# Reading a nanobody interface on a GerMN domain protein

The target is a GerMN domain-containing protein from the Pseudonocardiaceae, and the sequence here may be just one domain of it.

Target: MRRLVVAVVLLVTGCGVRPTDPIAGSPATGALVFLVRNDAVEPVLRATRHQTDPSAALRLLAEGPSEVEQANGYRSEVPREAEPMTIEDTTVTLPIDVTTLSTVAMTQIACTAAAPGPVTLRGGGHTRGPVGCPG

The binder is a nanobody, numbered sequentially along its chain rather than by an antibody convention.

Starting design: QVQLVESGGGLVRPGGSLRLSCAASGSFFRILAMGWYRQAPGKQRELVARILYTGNTDYADSVKGRFTISRDNAKNAVYLQMNSLKPEDTAVYYCNALILGREPAAYWGQGTQVTVSS

The site centers on target strands around A28 to L32 and R37 to L45, with neighboring loops. At the start, the binder's CDR3 loop lies along the first stretch and reaches the hydrophobic L32, P43 and L45, while CDR2 faces the charged R37 and E42.

All structures and binding changes here are computed predictions, not measurements. Every replacement is in the binder, and each variant is built on and compared with the best design so far.

## E103R and A106E

In CDR3, E103 rests against target T29, and A106 forms a backbone-to-backbone hydrogen bond with target A28. Would the binder bind better or worse after E103R and A106E?

Result: Better, by prediction, and both replacements carry forward. R103 hydrogen-bonds to target T29 and the backbone of T48, and lies against Q51. E106 keeps the bond to A28, while binder P104 loses touch with target L45. Arginine's reach and hydrogen-bond donors plausibly suit this polar patch, though the credit belongs to the pair.

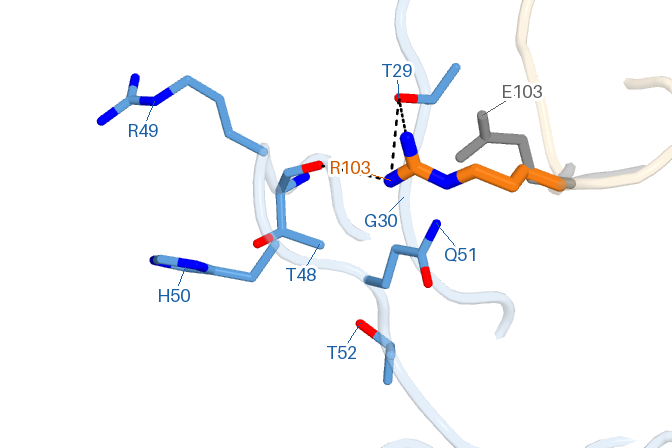
E103R near target T29, T48 and Q51, with the old side chain gray, the new one orange and target residues blue. Here and below, any dashes link polar atoms that lie close in one sampled model; the discussion ignores those that don't recur across predictions.

## Y59A and G101S

Neither Y59 in CDR2 nor G101 in CDR3 has a steady contact with the target. Are Y59A and G101S likely to hurt the interaction?

Result: No, they should actually help, and both are kept. The pose shifts. The backbone of A59 hydrogen-bonds to target R37, and framework L47 gains contact with target R37 and N72. Binder R50 is no longer close to the like charge of R37, and binder L32 loses target P43. S101 has no steady contact. Removing the bulky tyrosine may let the binder settle differently, although serine could also be reshaping CDR3.

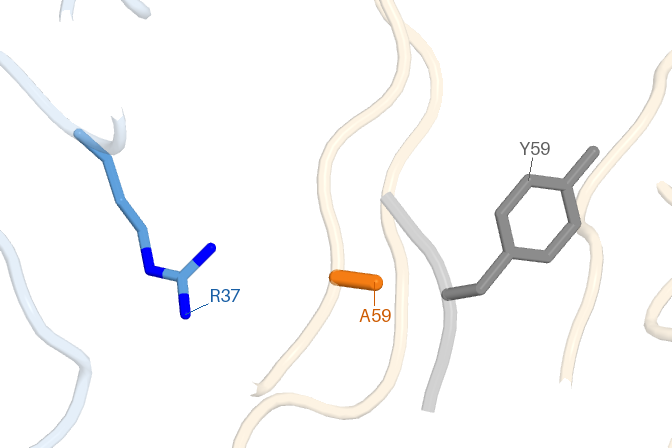
Y59A beside target R37.

## D58N and E106P

In CDR2, D58 forms a salt bridge with target R37 and a hydrogen bond with N38, but sits near the negative E42. E106 bonds to the target's A28 backbone and touches L45. If D58N and E106P were made, would binding suffer?

Result: Yes, predicted binding would suffer greatly, and the variant is dropped. It cannot be placed on the target with confidence. Asparagine gives up the charge, while proline lacks a backbone NH and could disrupt the pairing with A28. Either might be responsible.

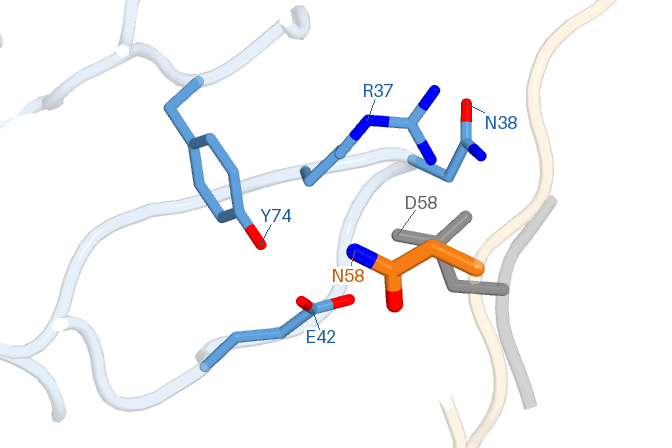
D58N, laid onto the earlier design's pose, with target R37, N38 and E42.

## L98F and Y107L

In CDR3, L98 nestles among target L32, P43, V44 and L45, and Y107 lies against target P27. Would binding be better or worse after L98F and Y107L?

Result: Much worse, apparently, with no reliable pose predicted, so neither stays. Both positions remain hydrophobic, which suggests that shape matters. Phenylalanine may crowd the patch that leucine fits, and leucine cannot offer P27 a flat aromatic face.

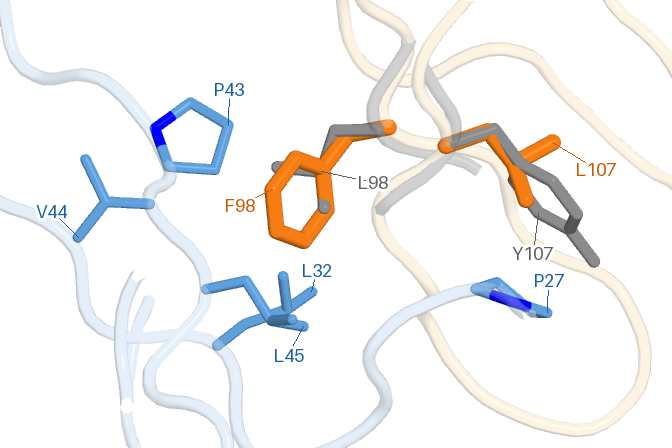
L98F and Y107L, laid onto the earlier design's pose, with target P27, L32, P43 and L45.

## Y53K and A59F

In CDR2, Y53 hydrogen-bonds to the backbone of target P134 and touches G135. A59 bonds through its backbone to target R37. Are Y53K and A59F likely to weaken the interaction?

Result: Yes, they likely weaken it, and both are discarded. K53 finds no steady partner, while the F59 backbone bonds to target R37 and N38. Elsewhere, binder R50 loses a hydrogen bond to target Y74, binder D58 no longer packs against target N38, and binder L98 loses target V44. Restoring a ring at 59 may unsettle the fit, but the lysine could contribute too.

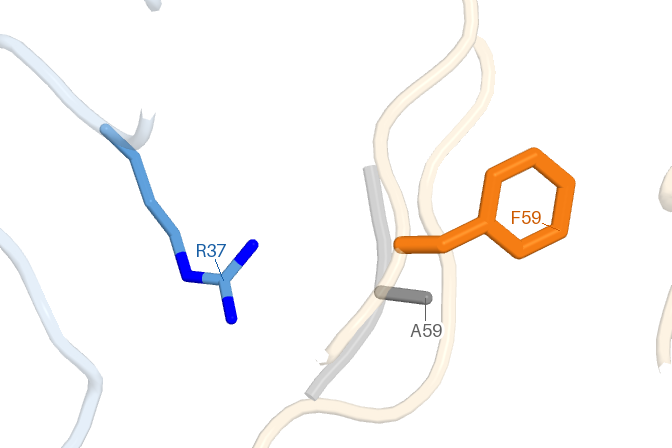
A59F beside target R37.

## P104Q and A105K

In CDR3, P104 forms a backbone-to-backbone hydrogen bond with target G30 and rests on target L32. A105 only grazes target P27, A28, T29 and L45. If P104Q and A105K were made, would binding suffer?

Result: Yes, a steep loss is predicted, and the variant is set aside with no trustworthy pose. Proline restricts the backbone and may hold it ready to meet G30. Glutamine removes that restraint, and lysine may be too long for the space at 105.

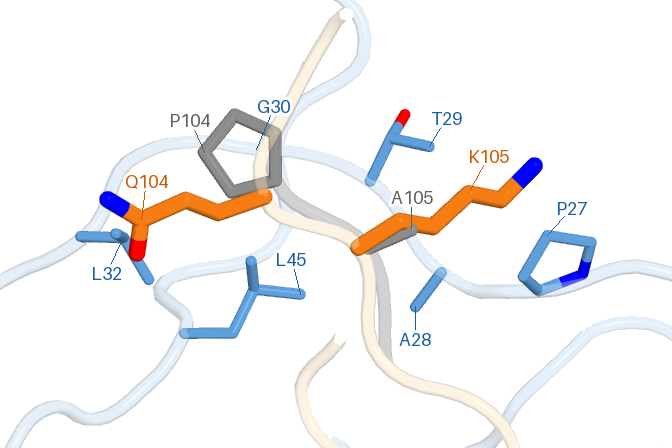
P104Q and A105K, laid onto the earlier design's pose, with target A28, T29, G30 and L32.

## Y53S and D58S

Y53 still contacts target P134 and G135. D58 still engages target R37 and N38, close to the like-charged E42. Would the binder bind better or worse after Y53S and D58S?

Result: Better, in the prediction, and this becomes the best design so far. S53 has no steady contact, while S58 hydrogen-bonds to target R37 and touches N38. Binder A59 loses its bond to R37, and binder L98 loses target V44. Serine at 58 may help by keeping a polar link without repelling E42. The tyrosine contacts and this salt bridge appear dispensable here, so their loss alone is a poor explanation for the earlier Y53K and D58N variants.

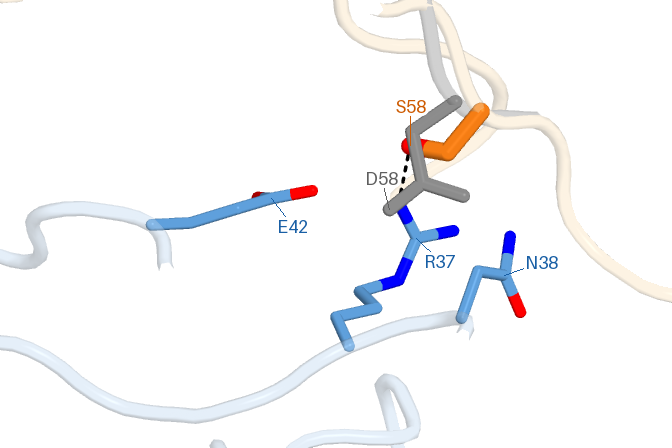
D58S with target R37, N38 and E42.

## P104D and A105R

P104 meets target G30 and L32, and A105 brushes the target around A28. Are P104D and A105R likely to hurt the interaction?

Result: Yes, they likely hurt it badly, and neither is adopted. No dependable pose emerges. Aspartate would put a charge by the hydrophobic target L32, and arginine would add bulk at 105. As with P104Q and A105K, the two effects cannot be separated.

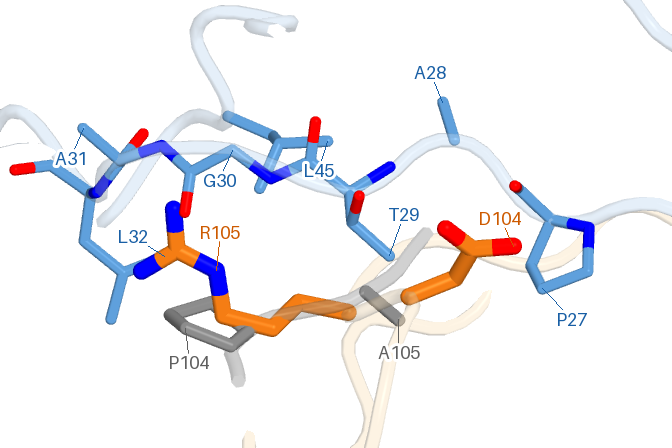
P104D and A105R, laid onto the earlier design's pose, with target T29, G30, L32 and L45.

## S58D and P104N

S58 hydrogen-bonds to target R37 and touches N38, while P104 sits at target G30 and L32. If S58D and P104N were made, would binding suffer?

Result: Yes, modelled binding falls sharply, the placement is uncertain, and the variant is dropped. Aspartate at 58 was compatible with a defined pose in earlier designs, which points toward the lost proline. However, those designs also had Y53, so the comparison is imperfect.

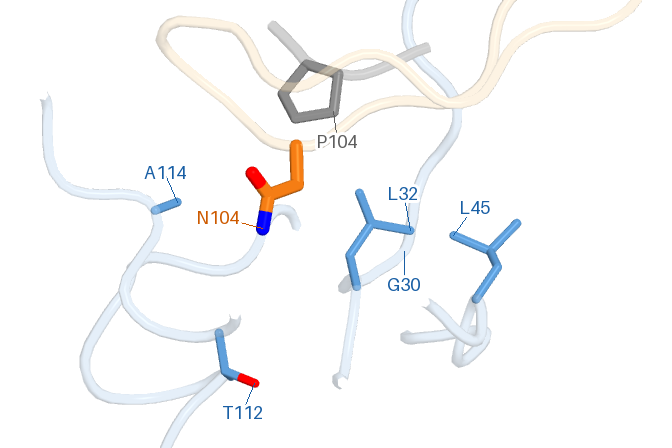
P104N with target G30, L32 and L45.

## R103D and P104R

R103 now hydrogen-bonds to target T29, T48 and the backbone of H50, next to P104 at target G30 and L32. Would binding be better or worse after R103D and P104R?

Result: Far worse, apparently, and the best design so far stands. The prediction settles on no convincing pose. Aspartate probably cannot span arginine's partners, but the starting design accommodated an acid at 103, making the change at 104 the stronger suspect.

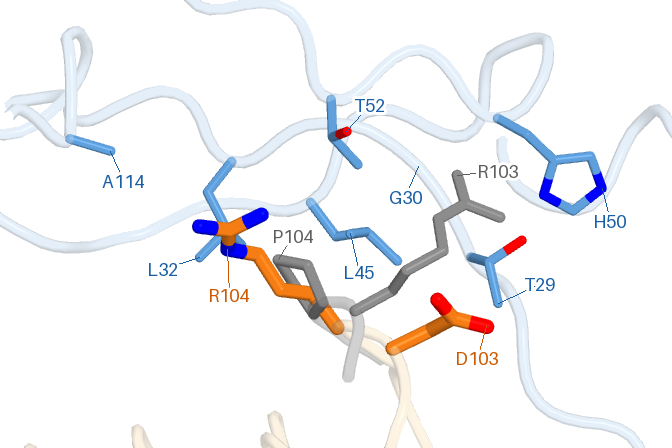
R103D and P104R with target T29, G30, L32 and H50.

## L32I and L52D

The binder's L32, in CDR1, touches the target's own L32. In CDR2, L52 lies against target E42. Are L32I and L52D likely to hurt the interaction?

Result: Yes, they likely do considerable harm, and both are left behind. I32 touches target L32 and P43, and binder L98 regains target V44, but D52 has no steady contact. The probable cost is trading a packed hydrophobic side chain for a negative charge next to E42.

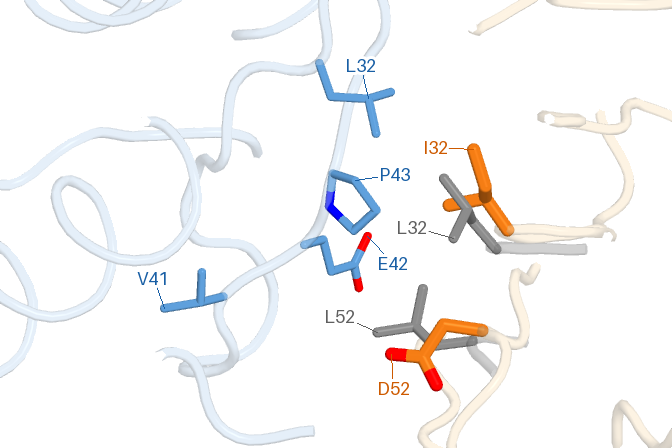
L32I and L52D with target L32, E42 and P43.

## P104M and E106Y

P104 and E106 bond to the backbones of target G30 and A28, and touch target L32 and L45, respectively. If P104M and E106Y were made, would binding suffer?

Result: Yes, it is expected to suffer severely, and the variant is not kept. Its position on the target is unresolved. Methionine is hydrophobic but flexible, so it may fail to hold the loop as proline does. The bulk of tyrosine is another possible cause.

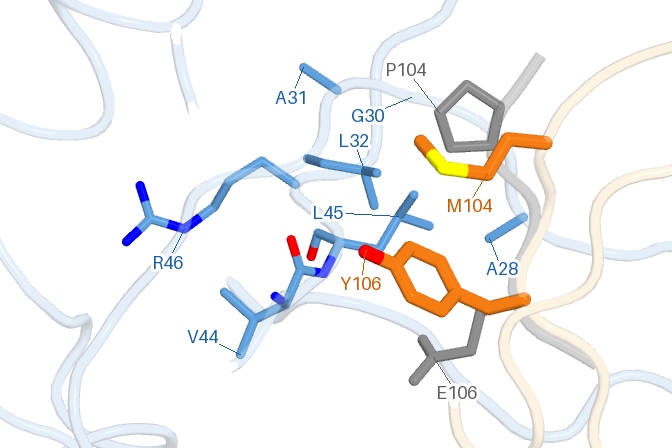
P104M and E106Y, laid onto the earlier design's pose, with target A28, G30, L32 and L45.

## R103H and P104Q

R103 reaches target T29, T48 and H50, and P104 lies against target G30 and L32. Would the binder bind better or worse after R103H and P104Q?

Result: Much worse, by prediction, so neither carries forward. No credible pose is found. Glutamine at 104 now fares poorly with A105 intact, adding to the case for proline, although the shorter histidine may share the blame.

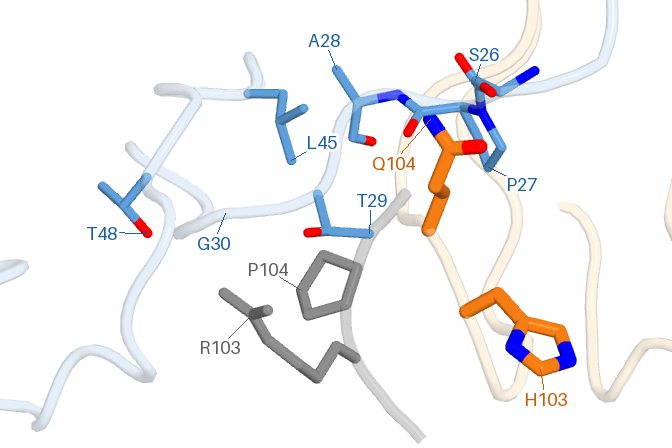
R103H and P104Q, laid onto the earlier design's pose, with target T29, G30 and T48.

## S58D and R103H

S58 contacts target R37 and N38, and R103 bonds to target T29, T48 and H50. Are S58D and R103H likely to weaken the interaction?

Result: Yes, they likely weaken it greatly, and both are rejected. The binder takes a different pose, in which D58 just skims target A47 and H103 has no steady contact. Changing both polar contacts may destabilize the original placement. P104 is intact here, so these replacements could also have contributed to the losses seen when each accompanied a change at 104.

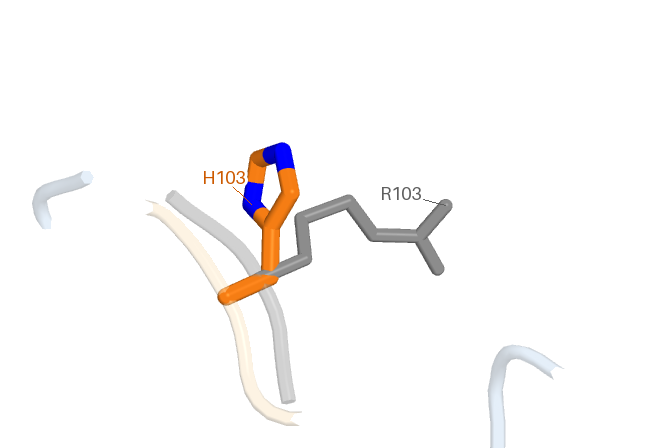
R103H, with the old binder laid onto the new pose and no target residue near enough to draw.

## L32I and R103P

Binder L32 touches target L32, and R103 holds its hydrogen bonds to target T29, T48 and H50. If L32I and R103P were made, would binding suffer?

Result: No, predicted binding would hold roughly steady, and the best design so far stays unchanged. I32 touches target L32 and P43, P103 rests on target T29, and binder S58 loses target N38. Arginine's bonds thus seem replaceable, perhaps offset by a stiffer loop or the added packing. That I32 is tolerated here also points to L52D as the earlier liability.

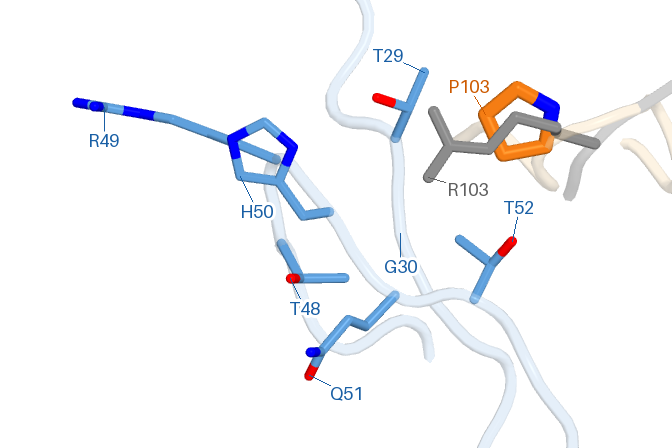
R103P near target T29, T48 and H50.

## R103L and P104L

R103 bonds to the polar patch around target T29, while P104 meets target G30 and L32. Would binding be better or worse after R103L and P104L?

Result: Far worse, apparently, with no secure pose, and the variant is dropped. Since 103 can do without its hydrogen bonds in the P103 variant, suspicion falls mainly on 104. Leucine, like methionine, seems unable to stand in for proline's ring.

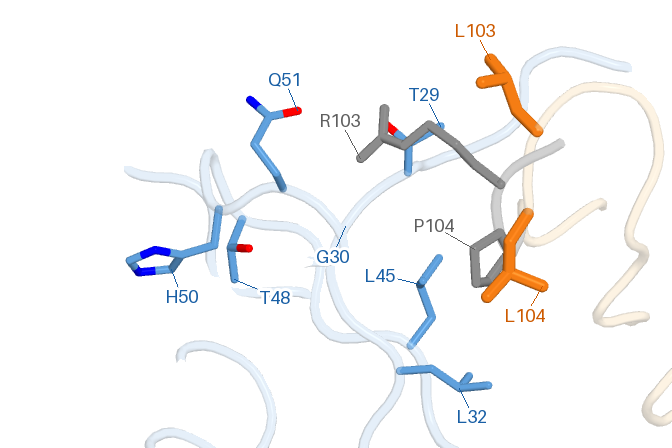
R103L and P104L with target T29, G30, L32 and T48.

## What this target wants

The best design overall carries Y53S, D58S, Y59A, G101S, E103R and A106E. It is predicted to bind far better than the start, with a confidently modelled interface.

Final design: QVQLVESGGGLVRPGGSLRLSCAASGSFFRILAMGWYRQAPGKQRELVARILSTGNTSAADSVKGRFTISRDNAKNAVYLQMNSLKPEDTAVYYCNALILSRRPAEYWGQGTQVTVSS

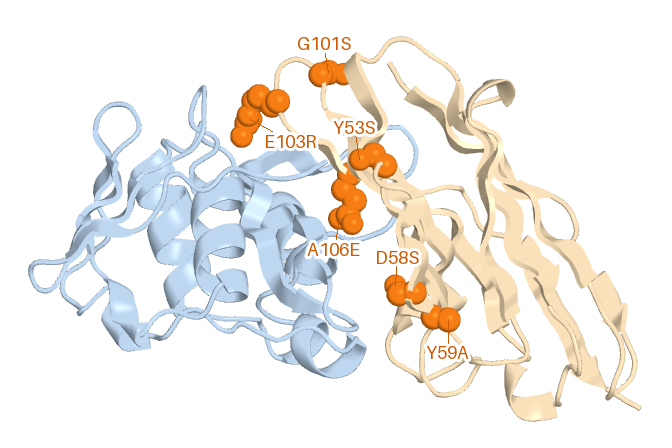
The final complex, with the target pale blue, the binder pale orange and side chains that differ from the start as orange spheres.

The predictions favor a CDR3 that pairs its backbone with target A28 and G30 through positions 106 and 104. Keep proline at 104: every variant lacking it fares far worse, though each also carries another replacement. Arginine suits 103, and proline is tolerated there alongside I32. Alanine or glutamate works at 106, while proline or tyrosine there, and long basic residues at 105, appear only in poor variants.

For packing, the predictions favor leucine at 98 against target L32, P43 and L45, leucine or isoleucine at binder position 32, and tyrosine at 107 against target P27. In the framework, L47 meets target R37, N72 and Y74, while R45, Y94 and W108 touch target P22, though none of these is varied.

In CDR2, the favored design has R50 forming a salt bridge with target E42, L52 resting against that glutamate, and a neutral serine at 58 bonding to target R37. Small residues at 53 and 59 accompany the predicted gains. Avoid acids near E42, and be wary of restoring bulk at 59.